Scientist: How does a binder grip a patch where greasy side chains lie among charged ones? It has to cover the former without stranding the latter. Our target is an archaeal thioredoxin-dependent peroxiredoxin, and our binder is a nanobody.

Target sequence: MASLLAPGTVAPDFTARDQDGNPVRLEDLRGRPVVLYFYPADDTPGCTREACAFRDRIEAFRSAGALVFGVSTQDEASHREFRDKYALNFPLLADPTKELSRRYNALGLLGVAKRVTYVIGPEGTIRAAFQKVDPKAHEREALRAVAAIQGGTP

Starting nanobody: QVQLQESGGGLVQAGGSLRLSCAASGRTLYGYTFGWFRQAPGTEREFVAAIDWYFGKTYYADSVKGRFTISIDKAKNTVYLQMNSLKPEDTAVYYCAAGRSYSNPRSMKYWGQGTQVTVSS

Modelled complex:
Amino acid sequence: MASLLAPGTVAPDFTARDQDGNPVRLEDLRGRPVVLYFYPADDTPGCTREACAFRDRIEAFRSAGALVFGVSTQDEASHREFRDKYALNFPLLADPTKELSRRYNALGLLGVAKRVTYVIGPEGTIRAAFQKVDPKAHEREALRAVAAIQGGTP
Amino acid sequence: QVQLQESGGGLVQAGGSLRLSCAASGRTLYGYTFGWFRQAPGTEREFVAAIDWYFGKTYYADSVKGRFTISIDKAKNTVYLQMNSLKPEDTAVYYCAAGRSYSNPRSMKYWGQGTQVTVSS
Repeated sequence: MASLLAPGTVAPDFTARDQDGNPVRLEDLRGRPVVLYFYPADDTPGCTREACAFRDRIEAFRSAGALVFGVSTQDEASHREFRDKYALNFPLLADPTKELSRRYNALGLLGVAKRVTYVIGPEGTIRAAFQKVDPKAHEREALRAVAAIQGGTP
Repeated sequence: QVQLQESGGGLVQAGGSLRLSCAASGRTLYGYTFGWFRQAPGTEREFVAAIDWYFGKTYYADSVKGRFTISIDKAKNTVYLQMNSLKPEDTAVYYCAAGRSYSNPRSMKYWGQGTQVTVSS
């Protein structure tokens, strides 16, 4: 039973490509809260509900200065189709090597990502980490954690 | 590092149009706001327009609202400034810039070398 990375831990750095091949390196995002949510597979009912919940509330994350990224072990082409089919408005990071998922203790036994979400502070440390059964809970809990960063001392 | 290269400047008659391009290269562009600033001789560099790379939120100086449009093409890593209904007072060197905020030149971390826009009457 691998535990989630604990709040206060330095978030592991990574570089991954989004659905359009654009590189994303965590260190380059300093200064903004980052929501990094892992999900098992594109275009499945639970993962679609989760992605659509983030899409529908993206303005709330914008107002809080936070950037949202989804991660699964599927490739860029799969992410591009998923993005287009549901009009997703945030980047999906491809992790076909599974290294990003492994570094975040988010790799499941079947070689797909677990449904876990991290909120990383603008300083690069984990501020919240959770694993919820309800796919829609991830958006709500992520937004709550981001709001706490805005309202409190880090 | 982010590197910025402007193009598209030139001479145009009043009432005309130009499109400036700013090719961006480097690591992650998410988290940056990209913008255009301009400077006429004897003046301070002033804000023209900006766009947030992640959200696409746009910002304009009052003097250009309704005439200029900023946009991005993420596949080409390029920021555009479409300038319509140009006036002689738009004459300046136009600079592309990237930073964590949008309107203060001191908050911009990366700058291009500038491109001249001249609007004749």

Colleague: Every structure and binding effect here is inferred by computation, not observed. Numbering runs sequentially along each chain, without an antibody scheme. The nanobody's CDR1 lies along target residues Val24 to Asp28, CDR2 meets the target's Leu67 and nearby arginines, and CDR3 reaches exposed target backbone.

Scientist: Does the Y54I mutant, in CDR2, lose affinity?

Colleague: Yes, a large loss is predicted. Binder Tyr54 rests against target Leu67, Val68 and Pro91 and hydrogen-bonds to the Val68 backbone. Isoleucine has neither ring nor hydroxyl, which may be why no reliable pose emerges.

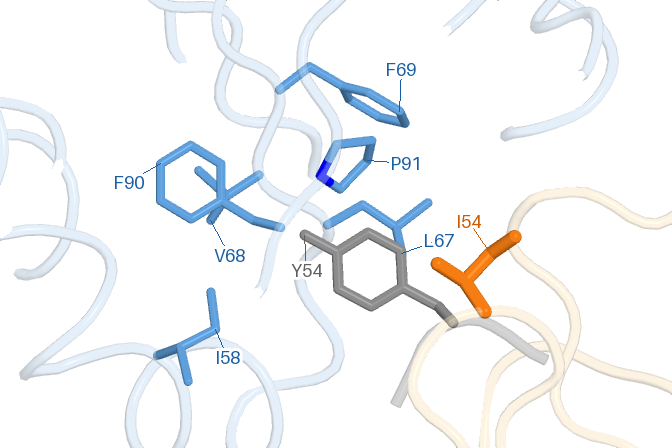
Y54I near target Leu67, Val68 and Pro91, with the old side chain gray, the new one orange and target residues blue. In every panel, a dashed line is a polar contact in that particular model; some don't hold up in repeat predictions, and the text doesn't count them.

Scientist: Does T28Y with Y54M cost us anything?

Colleague: Yes, predicted binding falls sharply, and the pose becomes uncertain. Binder Thr28, in CDR1, hydrogen-bonds to target Asp28 and the Arg25 backbone. Tyrosine might crowd that spot, while methionine cannot replace the Tyr54 hydroxyl. Either could be responsible.

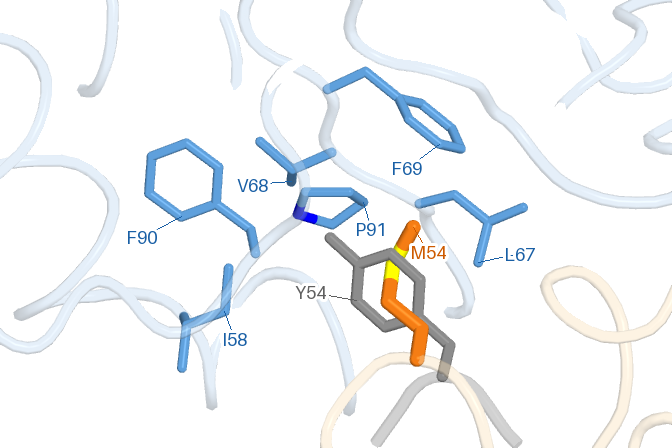
Y54M beside target Leu67, Val68 and Pro91.

Scientist: Which way does binding move with Y30Q?

Colleague: Steeply downward, in the prediction. Binder Tyr30, in CDR1, covers target Val24, Phe69 and Pro91 and hydrogen-bonds to Asp18. Glutamine yields no dependable pose, probably because an amide covers a greasy surface poorly.

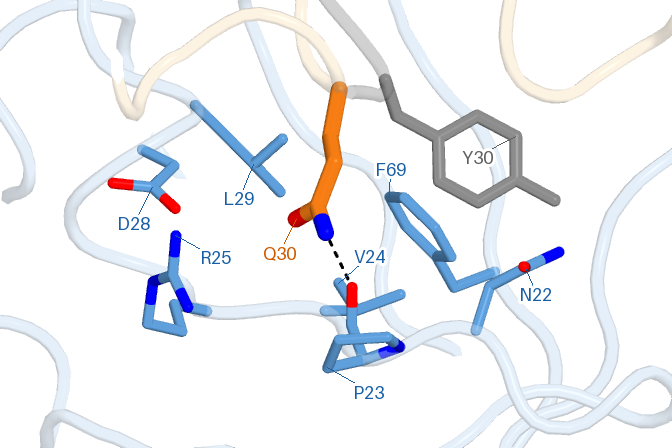
Y30Q beside target Val24 and Phe69.

Scientist: What is your verdict on T28A with Y54N?

Colleague: Very unfavourable for predicted binding, with no trustworthy placement. Alanine removes the binder's Thr28 hydroxyl, and asparagine gives up the ring against target Leu67 and Pro91. Their effects cannot be separated.

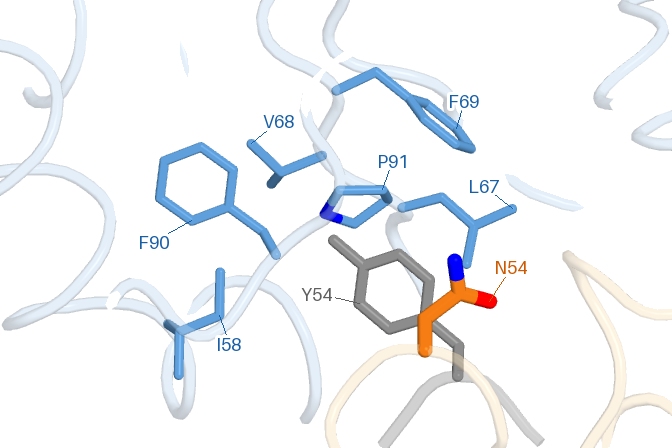
Y54N near target Leu67, Val68 and Pro91.

Scientist: Tighter or looser after T28S with K57T?

Colleague: Tighter, as modelled, so this becomes the running best. Binder Ser28 keeps contact with target Val24 and Asp28, though with less hydrogen bonding than threonine. In CDR2, Lys57 sat near target Arg62, a like charge, whereas neutral Thr57 only grazes it. Relieved repulsion is plausible, but neither substitution is isolated. Binder Tyr54 also gains contact with target Phe69.

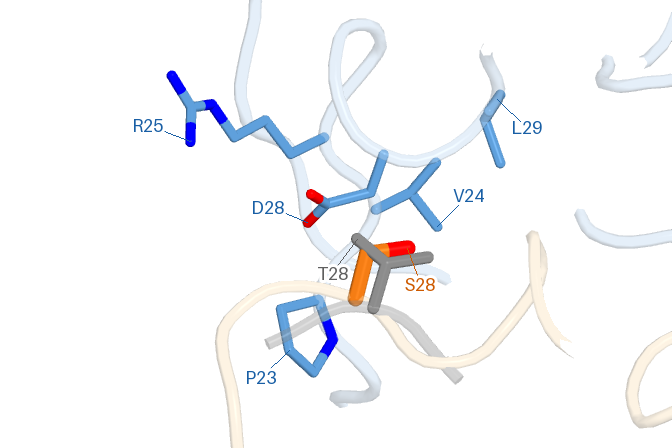
T28S beside target Val24, Arg25 and Asp28.

Scientist: Does that design lose affinity with R27Y and Y30E?

Colleague: Yes, heavily, by prediction, and no pose is credible. Replacing CDR1's Arg27 removes a positive charge beside target Arg25. But glutamate replaces the Tyr30 ring and could bring negative charge near target Asp18, the likelier problem.

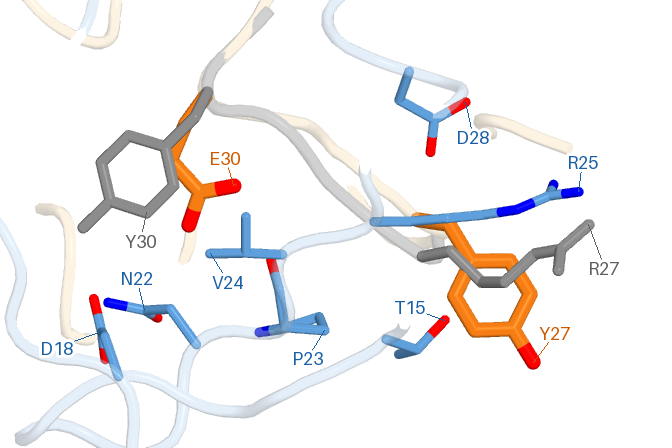
Y30E and R27Y laid onto the earlier design's pose, near target Asp18, Val24 and Arg25.

Scientist: Is there a cost to Y30F with G31R?

Colleague: Yes, a large predicted one, leaving the pose unresolved. Phenylalanine lacks the hydroxyl for target Asp18. Binder Gly31 just brushes target Asp28, Leu29 and Arg32, where arginine adds bulk and charge. This pair cannot show whether the hydroxyl is essential.

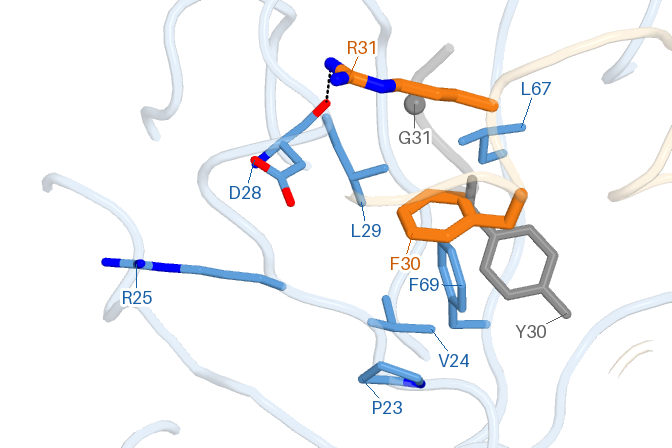
Y30F and G31R near target Val24, Asp28, Leu29 and Phe69.

Scientist: Which direction for Y54F with R100H?

Colleague: Downward, the prediction says. Binder Phe54 keeps the ring contacts but loses the hydrogen bond to target Val68. In CDR3, Arg100 bonds to the backbone of target Asp28 and Arg30, while shorter histidine bonds only to that of Arg30. Binder Phe55 also leaves target Leu67. Any of these losses could contribute.

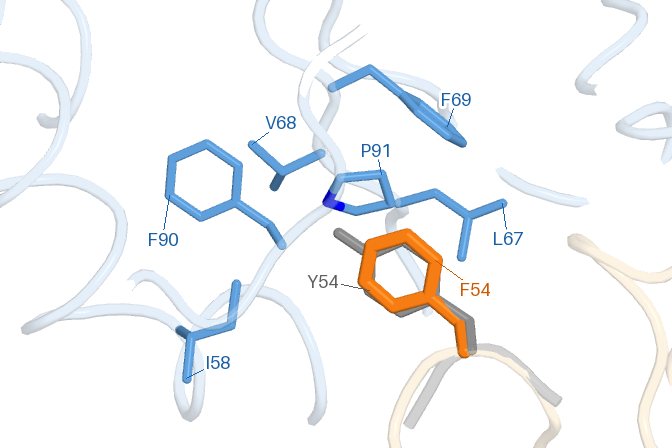
Y54F against target Leu67, Val68, Phe69 and Pro91.

Scientist: And your verdict on R100K?

Colleague: Favourable: predicted binding rises, and the running best now carries T28S, K57T and R100K. Binder Lys100 preserves the hydrogen bonds to the backbone of target Asp28 and Arg30, but no longer leans on Arg30. An amine suits backbone carbonyls, though the contacts do not explain why it beats arginine.

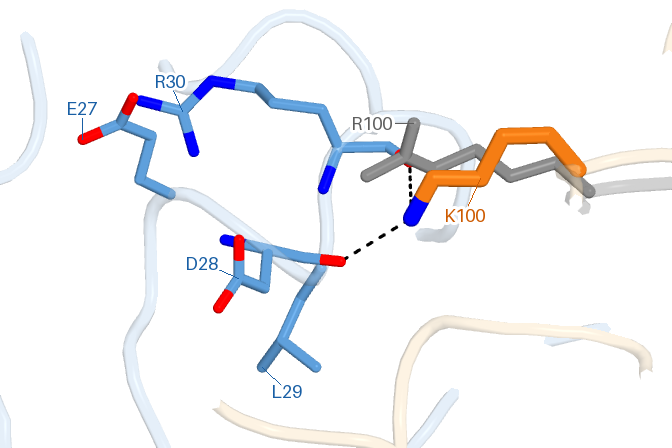
R100K near target Asp28 and Arg30.

Scientist: Tighter or looser with S28Q?

Colleague: Neither, really, as computed, so serine stays. In the running best, binder Ser28 touches target Val24, Arg25 and Asp28 and hydrogen-bonds with Pro23 and Asp28. Glutamine instead bonds to target Asp18, with a main-chain bond to Pro23. The exchange seems roughly even.

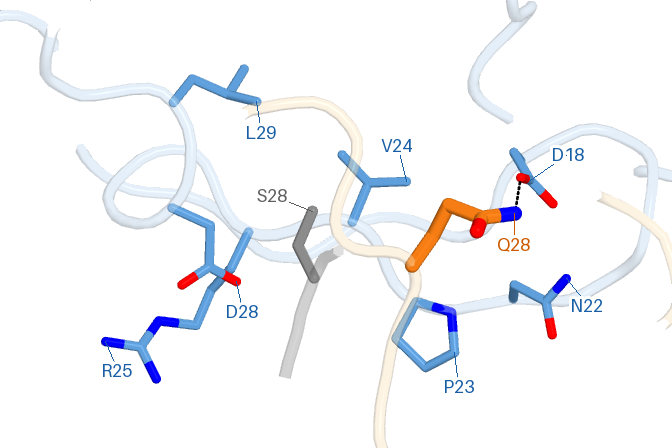
S28Q among target Asp18, Pro23, Val24 and Asp28.

Scientist: Does the mutant with S28Y and Y32R lose affinity?

Colleague: Yes, the predicted loss is large. Binder Tyr28 touches target Arg25 and Asp28 without serine's hydrogen bonds. CDR1's Tyr32 skimmed target Asp28, but its replacement finds no lasting partner. Binder Arg27 also loses its contacts, including a salt bridge to target Asp28, suggesting the loop is displaced.

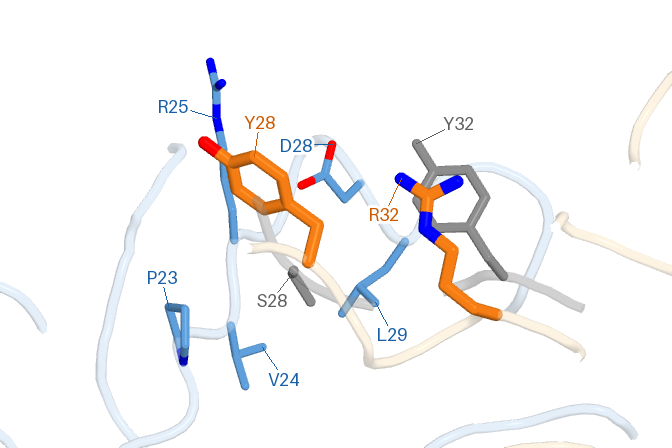
S28Y and Y32R near target Arg25 and Asp28.

Scientist: Does G31L cost any binding?

Colleague: Yes, a great deal in the model. Leucine presses against target Asp28 and Leu29, which glycine hardly reached. Contacts appear elsewhere too, but binder Tyr30 leaves target Phe69, Ser28 leaves target Val24, and binder Asp52 loses its salt bridge to target Arg32. The added bulk probably shifts the fit.

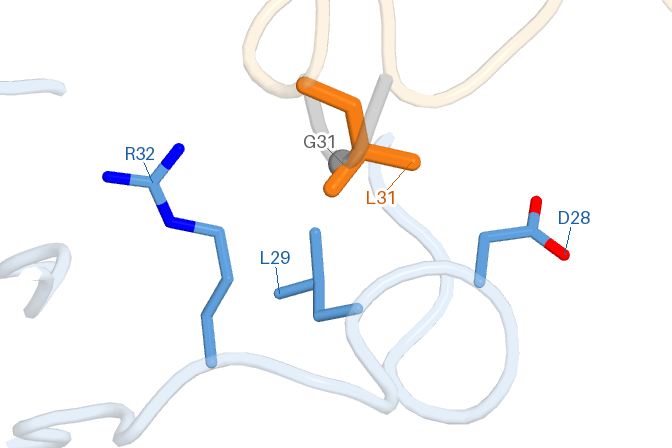
G31L beside target Asp28, Leu29 and Arg32.

Scientist: Where does binding go with Y54V and F55D?

Colleague: Far downward, as predicted, without a convincing pose. Both CDR2 rings disappear, including Phe55, which lay against target Arg62 and Leu67. Aspartate could in principle pair with that arginine, but these small side chains presumably leave Leu67 poorly covered.

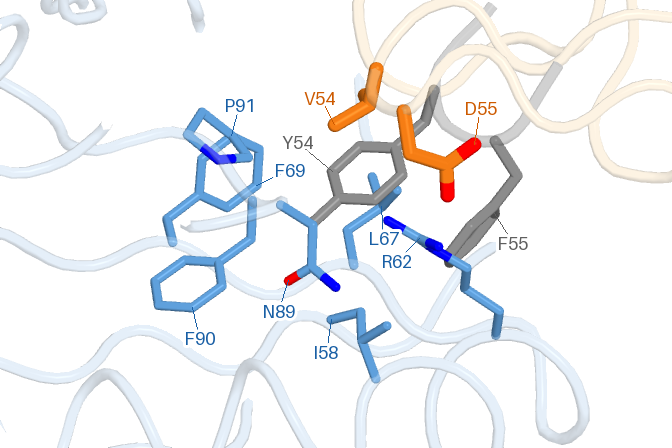
Y54V and F55D near target Arg62, Leu67, Phe69 and Pro91.

Scientist: How do you judge R27F with L29F?

Colleague: Favourably: predicted binding improves, and both join the running best. Binder Phe27 keeps contact with target Arg25 without the like charge, though the salt bridge to target Asp28 goes. A ring can sit well against arginine. Binder Ser28 gains hydrogen bonds to target Asp28 and the Arg25 backbone. Neither leucine nor phenylalanine at binder position 29 steadily touches the target, but an effect on loop shape remains possible.

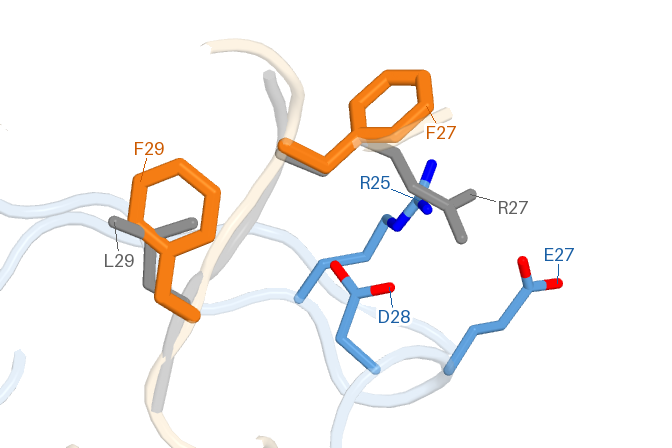
R27F and L29F with target Arg25 and Asp28.

Scientist: Tighter or looser with G31R alone?

Colleague: Much looser, by prediction. Unlike glycine, arginine presses into target Asp28, Leu29 and Arg32 and bonds to the Arg30 backbone, but it puts positive charge beside Arg32. Binder Ser28 loses its backbone bond to target Asp28. Since neutral leucine also fares badly, bulk is the likely shared cause.

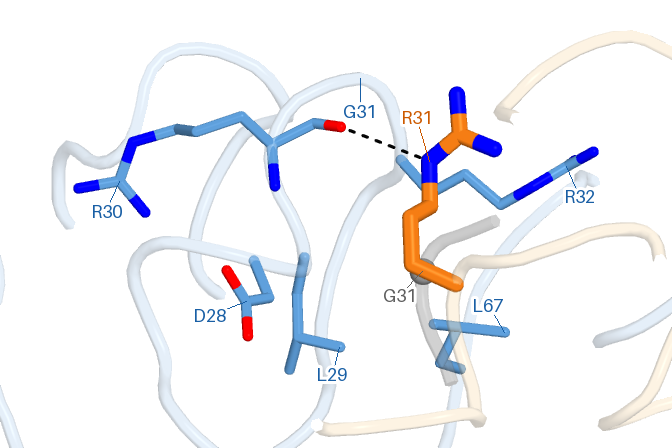
G31R among target Asp28, Leu29, Arg30 and Arg32.

Scientist: Do Y30V and F55D lose affinity together?

Colleague: Yes, a severe loss is expected, with no reliable placement. Valine cannot match binder Tyr30's reach from target Phe69 to Asp18, and aspartate removes the ring over target Leu67. The blame cannot be divided.

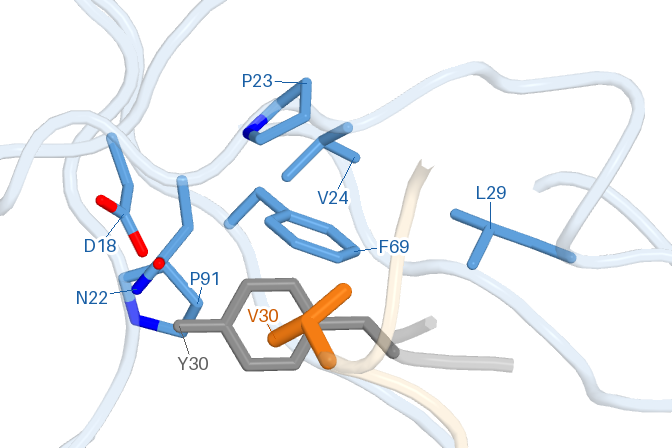
Y30V near target Asp18, Val24, Phe69 and Pro91.

Scientist: Do we pay for S28L with F55I?

Colleague: Yes, predicted binding drops steeply and the pose is uncertain. Leucine lacks binder Ser28's hydroxyl, and isoleucine lacks Phe55's flat face against target Arg62 and Leu67. Hydrophobicity alone seems insufficient for at least one of these positions.

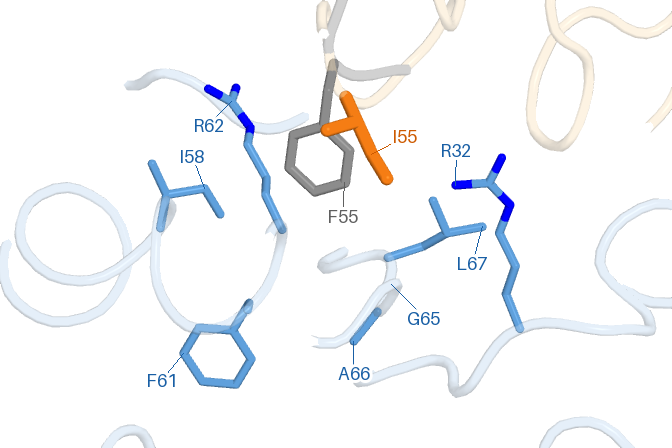
F55I beside target Arg62 and Leu67.

Scientist: Which design comes out best overall?

Colleague: The one carrying R27F, T28S, L29F, K57T and R100K. It is predicted to bind far better than the start, with a confidently modelled interface.

Final nanobody: QVQLQESGGGLVQAGGSLRLSCAASGFSFYGYTFGWFRQAPGTEREFVAAIDWYFGTTYYADSVKGRFTISIDKAKNTVYLQMNSLKPEDTAVYYCAAGKSYSNPRSMKYWGQGTQVTVSS

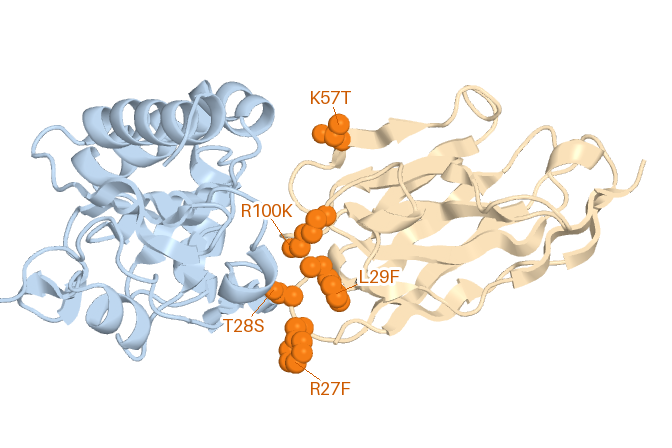
The final complex, with the target pale blue, the binder pale orange and side chains that differ from the start as orange spheres.

Scientist: So what does this target want from a binder?

Colleague: The predictions favor tyrosines at binder positions 30 and 54, their rings covering the target's Val24, Leu67, Phe69 and Pro91 surface and their hydroxyls reaching Asp18 and the Val68 backbone. Binder Phe55 extends that cover, though it is never changed alone. Binder position 28 suits a hydrogen-bonding side chain such as serine or glutamine, and position 31 suits glycine. Binder Lys100 engages target backbone, while Asp52 pairs with target Arg32.

Neutral residues at binder positions 27 and 57, facing target Arg25 and Arg62, also look preferable, although that evidence comes from paired substitutions. Avoid losing the aromatic rings, crowding position 31, or adding contacts that displace the existing ones.